# Antibody Fv edits against a GNAT superfamily N-acetyltransferase

The target was a GNAT superfamily N-acetyltransferase from Streptosporangiaceae, possibly one domain of a larger protein. Its site spanned helices, strands and loops, mixing arginines and acidic residues with small nonpolar patches.

Target sequence: MTPTEPASPPQSVPPAGEEPRPAPEVRPASIRDAALLARLNDFVHSVHARNRPDVFRSGAAHAELVPIFETHLAREDVRAFVAHLAGRPVGYALAVIADRPGDALVRPRTFVILEHLAVDPRAARTGVATALVEAVRTAGGREGCSSLLTDVWDFNADARAFYEAAGFTPMRHILERSI

Starting Fv: VH: DVQLQESGPSLVKPSQTLSLTCSVTGDSISSSSWSWIRKFPGNRLEYMGYVRDEENIFYNPSLKSRISITRDTSKNQYYLDLNSVTTEDTATYYCANLLRGYWGQGTLVTVSA VL: DIVLTQSPATLSVTPGNSVSLSCRASQSVDKYLHWYQQKSHESPRLLIKAATTLQSGIPSRFSGSGSGTDFTLSINSVETEDFGMYFCQQSLGRLKTFGGGTKLEIK

Folding the sequences together gives this model.
């Protein structure tokens, strides 16, 4: 499974005294958006590749990424969204609907997993990440999901702060030790 | 409980348009993928396509010039139109949500002169 | 199109015996292979999702295995209500395809 690449910009509080900014406009993505998502992915992937080059490759050609995003977008359990500001695409979210049937020890659950969240840093503090997360939460709710999950890499303090402000709380920790 | 029910004509003449409605109760159609599948005599199943939203509609390439799948979220219904039918379009038509595992009961449509 | 080939076309079995049904894909579908049961005059019933995940309400005598191109549905100790048609279906991409089916019948 491809590692989860969630990210967030700084808190979306506009500076006082500026003219009104355009509100983010969020729409569902389709397979025709694969090239766009591959391009926008660099806003989050570059952070991951810089911090954990032992896990994340850098320098993948755009032509290599487009088919990967086409494959993701073709799946029936995937929900993806593109955000625009003033007509320009500035971010995306990609999420997966997961259904776990449960057993004698674990209750059945359906949940939505936010796997990708990428926002152009130039669109920071404009509410784009919040709007994308809300679109994912709404889509999950309509699919009967009881919760929205994401993984955040520990090195990404900005993402952790964003998710906390957005109402996420830690569910579990994944710990790493060298052998 | 979620229920899907197909409705429409059971007999259609060649060259006409086959039009079916799927009525969904117990769930909203506004964000999930809603499919049409048909089963031919002899038990061969064919996926026809889905609608999820304005950006996410898919048609089987073998049908692409003849098929339209649309929805009306205010009525919680989605629709199949299949143009220029021939006797080879005789089949039982199902509406379904494959991700959630919901299927309608199926409706037999016969194409005959 | 991804072709799913099911074998055998018909499988005759005495209740109480175990059987395995085969589905082979013309190219890898990873784990995105699902199994359905369809009895006469009924809608398809999802048994196994994503190759191995038994669906709620399906008896534990059903199990699925495989990945890539070769998949198996196993029924341990077949019961009389298990007779009918069995289909595999892949969902790797937007175009779903179905196998031709295996008829499970009483011997």
């Amino acid at each position: 499974m491809t590692p989860t690449e969630p990210a967030s910009p700084p808190q979306s509080v506009p500076p006082a005294g500026e003219e009104p900014r355009p509100a983010p406009e969020v729409r569902p993505a389709s397979i025709r958006d694969a090239a766009l998502l591959a391009r926008l992915n660099d806003f989050v992937h570059s952070v991951h590749a810089r911090n954990r080059p032992d896990v994340f490759r850098s320098g993948a050609a755009h032509a290599e990424l487009v088919p990967i995003f086409e494959t993701h977008l073709a799946r029936e359990d995937v929900r993806a969204f593109v955000a625009h500001l003033a007509g320009r695409p500035v971010g995306y979210a990609l999420a997966v609907i997961a259904d776990r049937p449960g057993d004698a020890l674990v209750r059945p659950r359906t949940f939505v997993i936010l796997e990708h969240l990428a926002v152009d840093p130039r669109a920071a503090r404009t509410g784009v990440a919040t709007a994308l997360v809300e679109a994912v939460r709404t889509a999950g709710g309509r699919e009967g999901c009881s919760s929205l999950l994401t993984d955040v890499w520990d090195f990404n303090a900005d993402a952790r702060a964003f998710y906390e402000a957005a109402g996420f709380t830690p569910m579990r920790h994944i710990l790493e030790r060298s052998i | 409980d979620v229920q899907l029910q197909e409705s429409g004509p059971s007999l259609v003449k060649p060259s006409q348009t086959l039009s079916l409605t799927c009525s969904v109760t117990g769930d909203s159609i506004s964000s999930s993928s809603w499919s049409w599948i048909r089963k031919f005599p002899g038990n061969r199943l064919e996926y026809m396509g889905y609608v999820r939203d304005e950006e996410n509609i898919f048609y089987n390439p073998s049908l692409k010039s003849r098929i339209s799948i649309t929805r009306d979220t205010s009525k919680n219904q989605y629709y199949l139109d299949l143009n220029s039918v021939t006797t080879e379009d005789t089949a039982t038509y199902y509406c379904a949500n494959l991700l959630r595992g919901y299927w309608g009961q199926g409706t037999l449509v016969t194409v005959s002169a | 199109d991804i072709v799913l080939t099911q074998s055998p076309a018909t499988l005759s079995v005495t209740p109480g015996n175990s059987v395995s049904l085969s589905c082979r894909a013309s190219q890898s579908v990873d784990k995105y292979l699902h199994w359905y049961q369809q009895k006469s005059h009924e809608s398809p019933r999802l048994l196994i999702k994503a190759a191995t995940t038994l669906q709620s309400g399906i008896p534990s005598r059903f199990s699925g295995s495989g990945s890539g191109t070769d998949f198996t549905l196993s029924i341990n100790s077949v019961e009389t209500e298990d007779f009918g048609m069995y289909f595999c279906q892949q969902s790797l991409g937007r175009l779903k395809t179905f196998g031709g089916g295996t008829k499970l019948e009483i011997k």

Binder residues are marked HC (heavy chain) or LC (light chain) and numbered sequentially along each chain, not by an antibody scheme; unmarked residues belong to the target. All structures and binding changes were computed, and none was checked by experiment. Each variant was built on and compared with the incumbent, the best design so far.

## LC T53D

LC T53D was computed to be strongly unfavorable. The CDR-L2 threonine had packed against target P101, whereas the variant could not be placed reliably. A carboxylate may be a poor partner for the nonpolar proline ring.

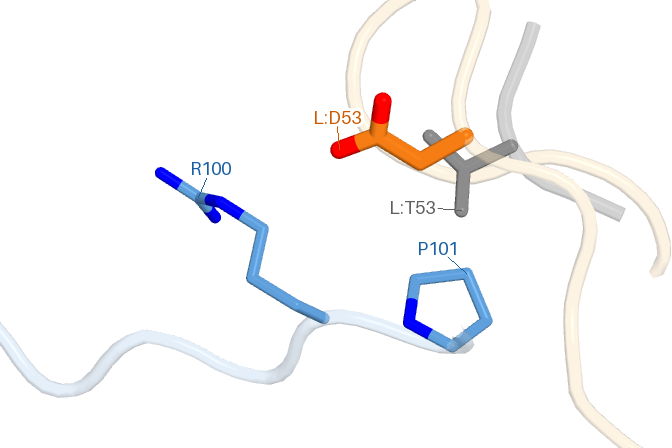
LC T53D near target R100 and P101, with the old side chain gray, the new one orange and target residues blue. In every panel, a dashed line is a polar contact in that particular model; the description keeps to bonds found in a majority of the models.

## HC S32N, HC D53Y and HC L98I

With HC S32N, HC D53Y and HC L98I, the modelled interface deteriorated sharply. The serine had hydrogen-bonded to E143, the aspartate had rested on P28, and the leucine had grazed E76. Larger side chains at the first two positions may have crowded the site, but no dependable binding mode emerged to show this.

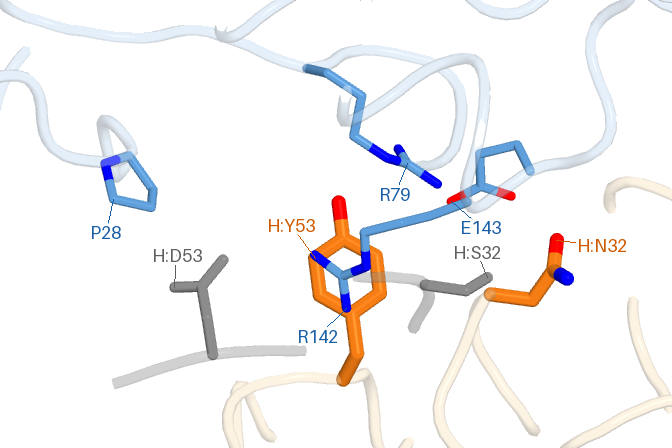
HC S32N and HC D53Y with target P28, R79, R142 and E143.

## LC Y32H

LC Y32H was predicted to destabilize the complex greatly. The CDR-L1 tyrosine had both hydrogen-bonded to R75 and packed against it. Histidine is smaller but can in principle do both, and the variant's uncertain placement left the result unexplained.

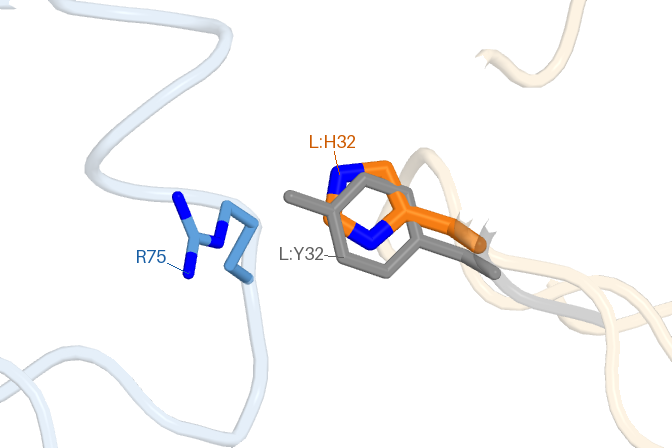
LC Y32H beside target R75.

## HC S31A, HC S32G and LC Y32G

The variant combining HC S31A, HC S32G and LC Y32G was expected to be a much weaker binder. The original residues had contacted R142, E143 and R75, respectively, the latter two through hydrogen bonds. Stripping these side chains back plausibly removed several supports at once, and no clear pose remained.

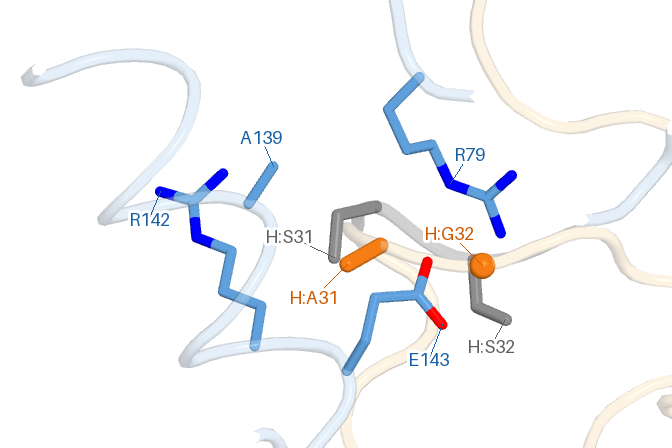
HC S31A and HC S32G with target R79, A139, R142 and E143.

## HC L99N

HC L99N was computed to be highly unfavorable. This CDR-H3 leucine had packed against E76, D77 and I97 while its backbone hydrogen-bonded to E76. Asparagine is similar in size but polar, so the loss of a defined pose suggested that nonpolar packing mattered here.

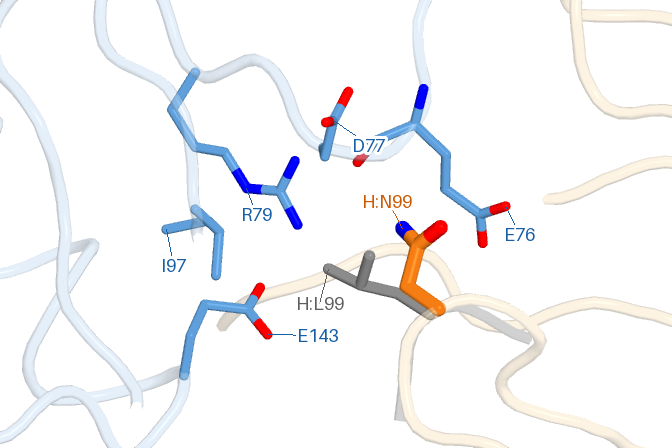
HC L99N, overlaid on the earlier design's pose, with target E76, D77, R79, I97 and E143.

## HC S31R, HC E55D and HC L99I

Together, HC S31R, HC E55D and HC L99I were predicted to destabilize the complex severely, leaving its geometry unresolved. The edits put a positive charge where serine had met R142, shortened the acid that had formed a salt bridge with R32, and changed the branching of the residue against I97. Any of these could have contributed.

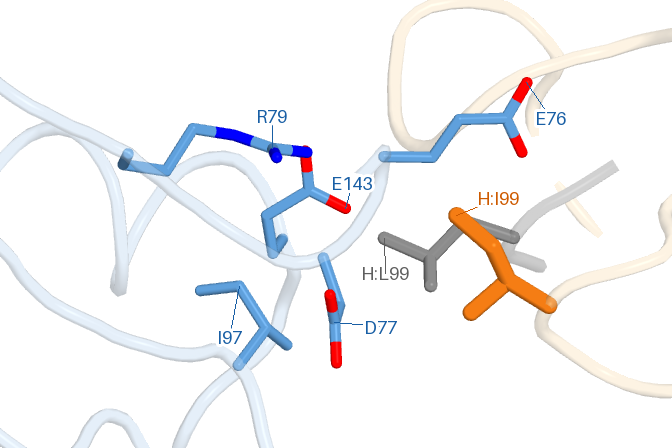
HC L99I with target E76, D77, R79, I97 and E143.

## HC E55W, HC L99H and LC Y32F

The modelled interface deteriorated greatly with HC E55W, HC L99H and LC Y32F. The variant lacked the acid that had paired with R32, the leucine against I97 and the tyrosine hydroxyl available to R75. It found no convincing pose, and the effects could not be separated.

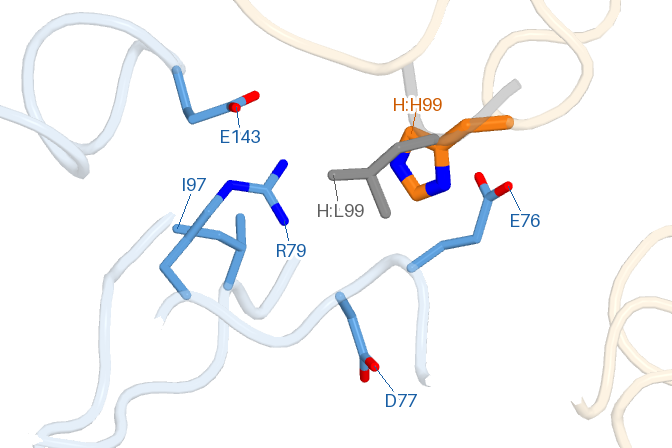
HC L99H with target E76, D77, R79, I97 and E143.

## HC R52F

HC R52F was expected to give a far weaker binder. The CDR-H2 arginine had packed against R79 despite their like charges. Removing that repulsion might seem helpful, yet the variant had no reliable placement, perhaps because a rigid ring could not replace a long, flexible, polar side chain.

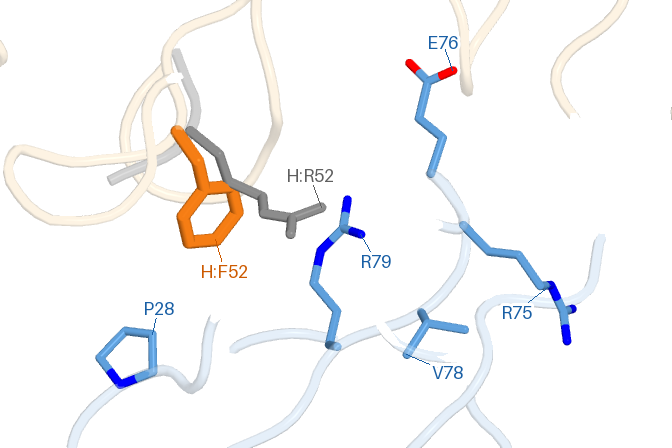
HC R52F, overlaid on the earlier design's pose, with target P28, R75, E76, V78 and R79.

## LC R94E

LC R94E was computed to be favorable, and the variant became the incumbent. The CDR-L3 arginine had packed against I31 and A74, whereas glutamate retained only A74. Packing therefore did not explain the gain; a negative charge may simply have suited a site containing R32 and R75.

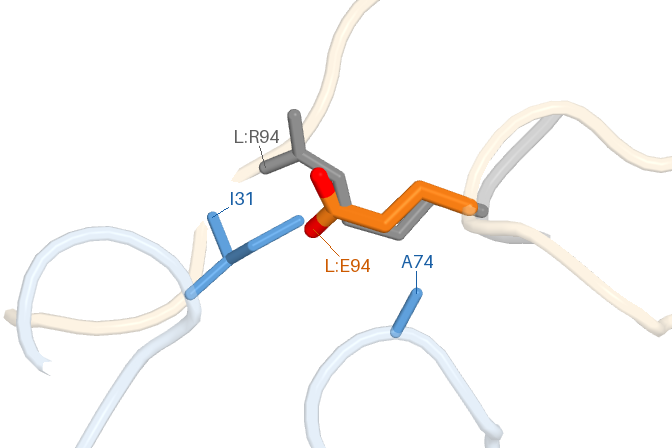
LC R94E with target I31 and A74.

## HC D53W and LC G93Y

HC D53W with LC G93Y was predicted to destabilize the complex. Tryptophan extended the P28 contact to R79 and F81, while tyrosine brushed T71 and A74, where glycine had grazed only A74.

The pose shifted, however. HC R52 left R79 to hydrogen-bond with the backbone of L73 and A74, HC E54 reached P28, and HC S32 lost its hydrogen bond to E143. The new contacts apparently did not repay the displacement.

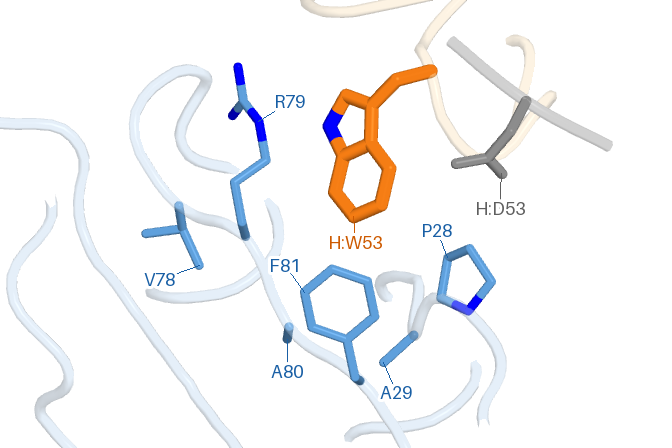
HC D53W with target P28, A29, V78, R79, A80 and F81.

## LC K49V

The modelled interface deteriorated with LC K49V. In the incumbent, this framework lysine formed a salt bridge with D99. The short, uncharged valine made no lasting target contact, so the lost charge pair was the likely cause.

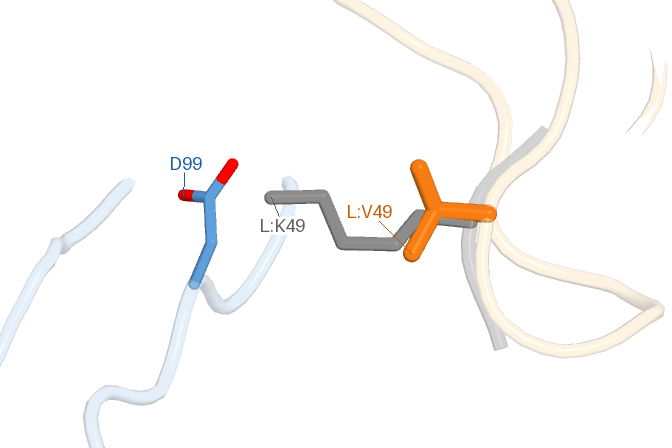
LC K49V near target D99.

## HC R52D, LC L54Y and LC E94D

The combination of HC R52D, LC L54Y and LC E94D was computed to be strongly unfavorable. Aspartate offered charge complementarity to R79 but lacked the reach of the arginine that had packed there. The other edits enlarged a residue grazing P101 and shortened the one against A74. With the pose undetermined, no single cause could be assigned.

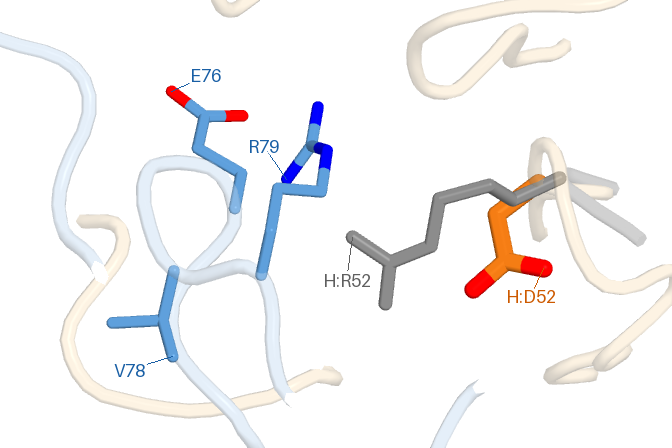
HC R52D, overlaid on the earlier design's pose, with target E76, V78 and R79.

## HC R52D, HC L98K and HC L99V

A much weaker binder was expected from HC R52D, HC L98K and HC L99V. The variant again lacked the arginine against R79, added a lysine where leucine had grazed E76, and shortened the side chain against E76, D77 and I97. Although the new charges looked complementary, no trustworthy pose resulted, possibly because packing was lost.

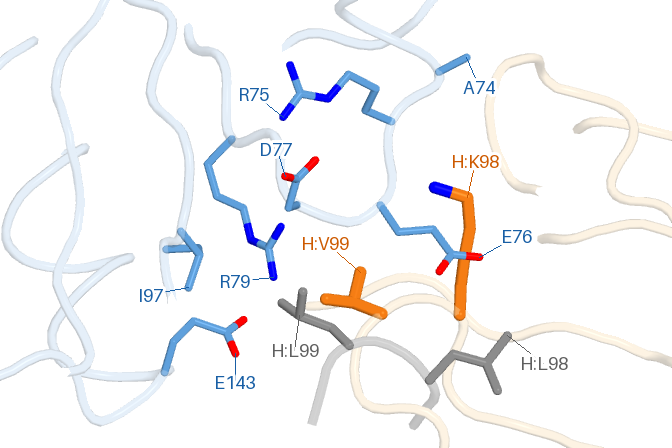
HC L99V and HC L98K with target A74, R75, E76, D77, R79, I97 and E143.

## LC H34R, LC T53L and LC E94D

LC H34R, LC T53L and LC E94D were jointly predicted to destabilize the complex substantially. The histidine had lightly touched E76, the threonine had packed on P101, and the glutamate on A74. The arginine and leucine may have been too bulky, although the model gave no firm placement and the incumbent was kept.

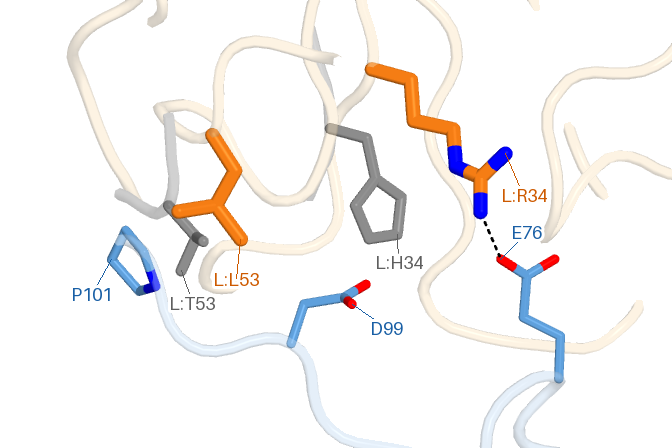
LC T53L and LC H34R with target E76, D99 and P101.

## HC E55V, LC L92V and LC K96R

With HC E55V, LC L92V and LC K96R, the modelled interface improved, and all three edits were carried forward. In the incumbent, HC E55 had made a backbone hydrogen bond to R32 rather than its initial salt bridge. Valine kept that bond and added packing against P28 and S30.

LC R96 still packed against E76 and also hydrogen-bonded to the A74 backbone, a role suited to its guanidinium group. LC V92 grazed T71, A74 and R75, as leucine had. Elsewhere, HC S28 gained a hydrogen bond to R142, HC E54 packed on P28, and LC S91 formed a backbone-to-backbone hydrogen bond with E76. No edit could be credited individually.

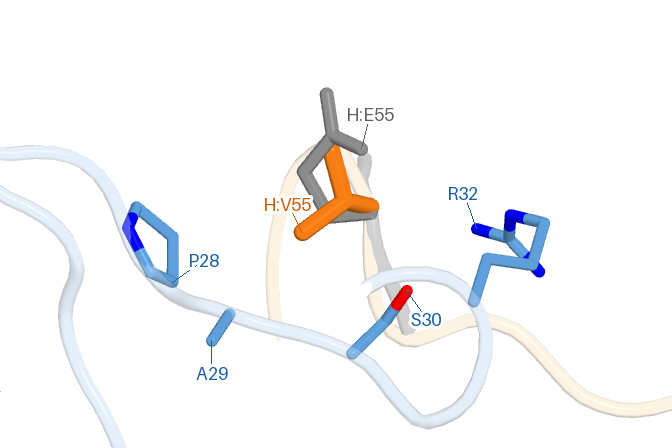
HC E55V with target P28, A29, S30 and R32.

## HC S31G and LC Y32H

HC S31G with LC Y32H was expected to give a stronger binder, and this variant became the incumbent. Glycine traded serine's packing on R142 for glancing contacts with R79, R142 and E143. Histidine preserved the hydrogen bond and packing with R75 but lost the tyrosine's contact with D77, and HC S28 lost its bond to R142.

These contacts did not explain the gain. Because LC Y32H alone had been computed to be strongly unfavorable in the starting design, its effect probably depended on the accompanying glycine or the earlier edits.

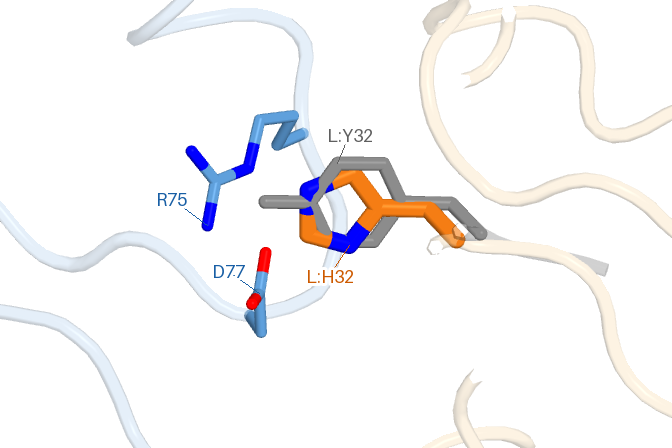
LC Y32H with target R75 and D77.

## Final design and preferences of the site

The best design carried HC S31G, HC E55V, LC Y32H, LC L92V, LC R94E and LC K96R. It was predicted to be a much stronger binder than the start, with a confidently modelled interface.

Final Fv: VH: DVQLQESGPSLVKPSQTLSLTCSVTGDSISGSSWSWIRKFPGNRLEYMGYVRDEVNIFYNPSLKSRISITRDTSKNQYYLDLNSVTTEDTATYYCANLLRGYWGQGTLVTVSA VL: DIVLTQSPATLSVTPGNSVSLSCRASQSVDKHLHWYQQKSHESPRLLIKAATTLQSGIPSRFSGSGSGTDFTLSINSVETEDFGMYFCQQSVGELRTFGGGTKLEIK

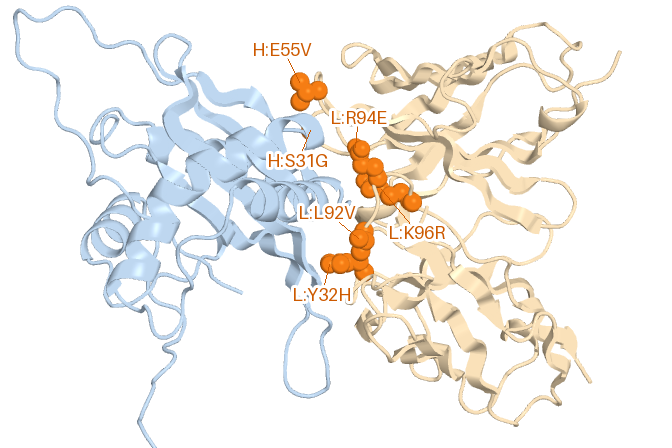
The final complex, with the target pale blue, the binder pale orange and side chains differing from the start as orange spheres.

The predictions favored engaging the target's A74–D77 stretch through packing and hydrogen bonds. HC L99 supplied a nonpolar side chain against E76, D77 and I97, LC S91 and LC R96 bonded to the target backbone, and LC H32 presented a polar ring to R75. Around this center, they favored arginine at HC 52 against R79, lysine at LC 49 for D99, threonine at LC 53 against P101, and glutamate over arginine at LC 94.

Along the P28–R32 segment, the preferred design placed a compact nonpolar valine at HC 55, while HC N56 bonded to the A29 backbone. HC S32 and HC R100 held the helix bearing R142 and E143.

The predictions disfavored a polar replacement for HC L99, an acid against P101, phenylalanine at HC 52 and loss of the D99 salt bridge. Variants with bulky aromatics at HC 53, or with HC S32 replaced, also fared poorly, although those edits were never tested alone.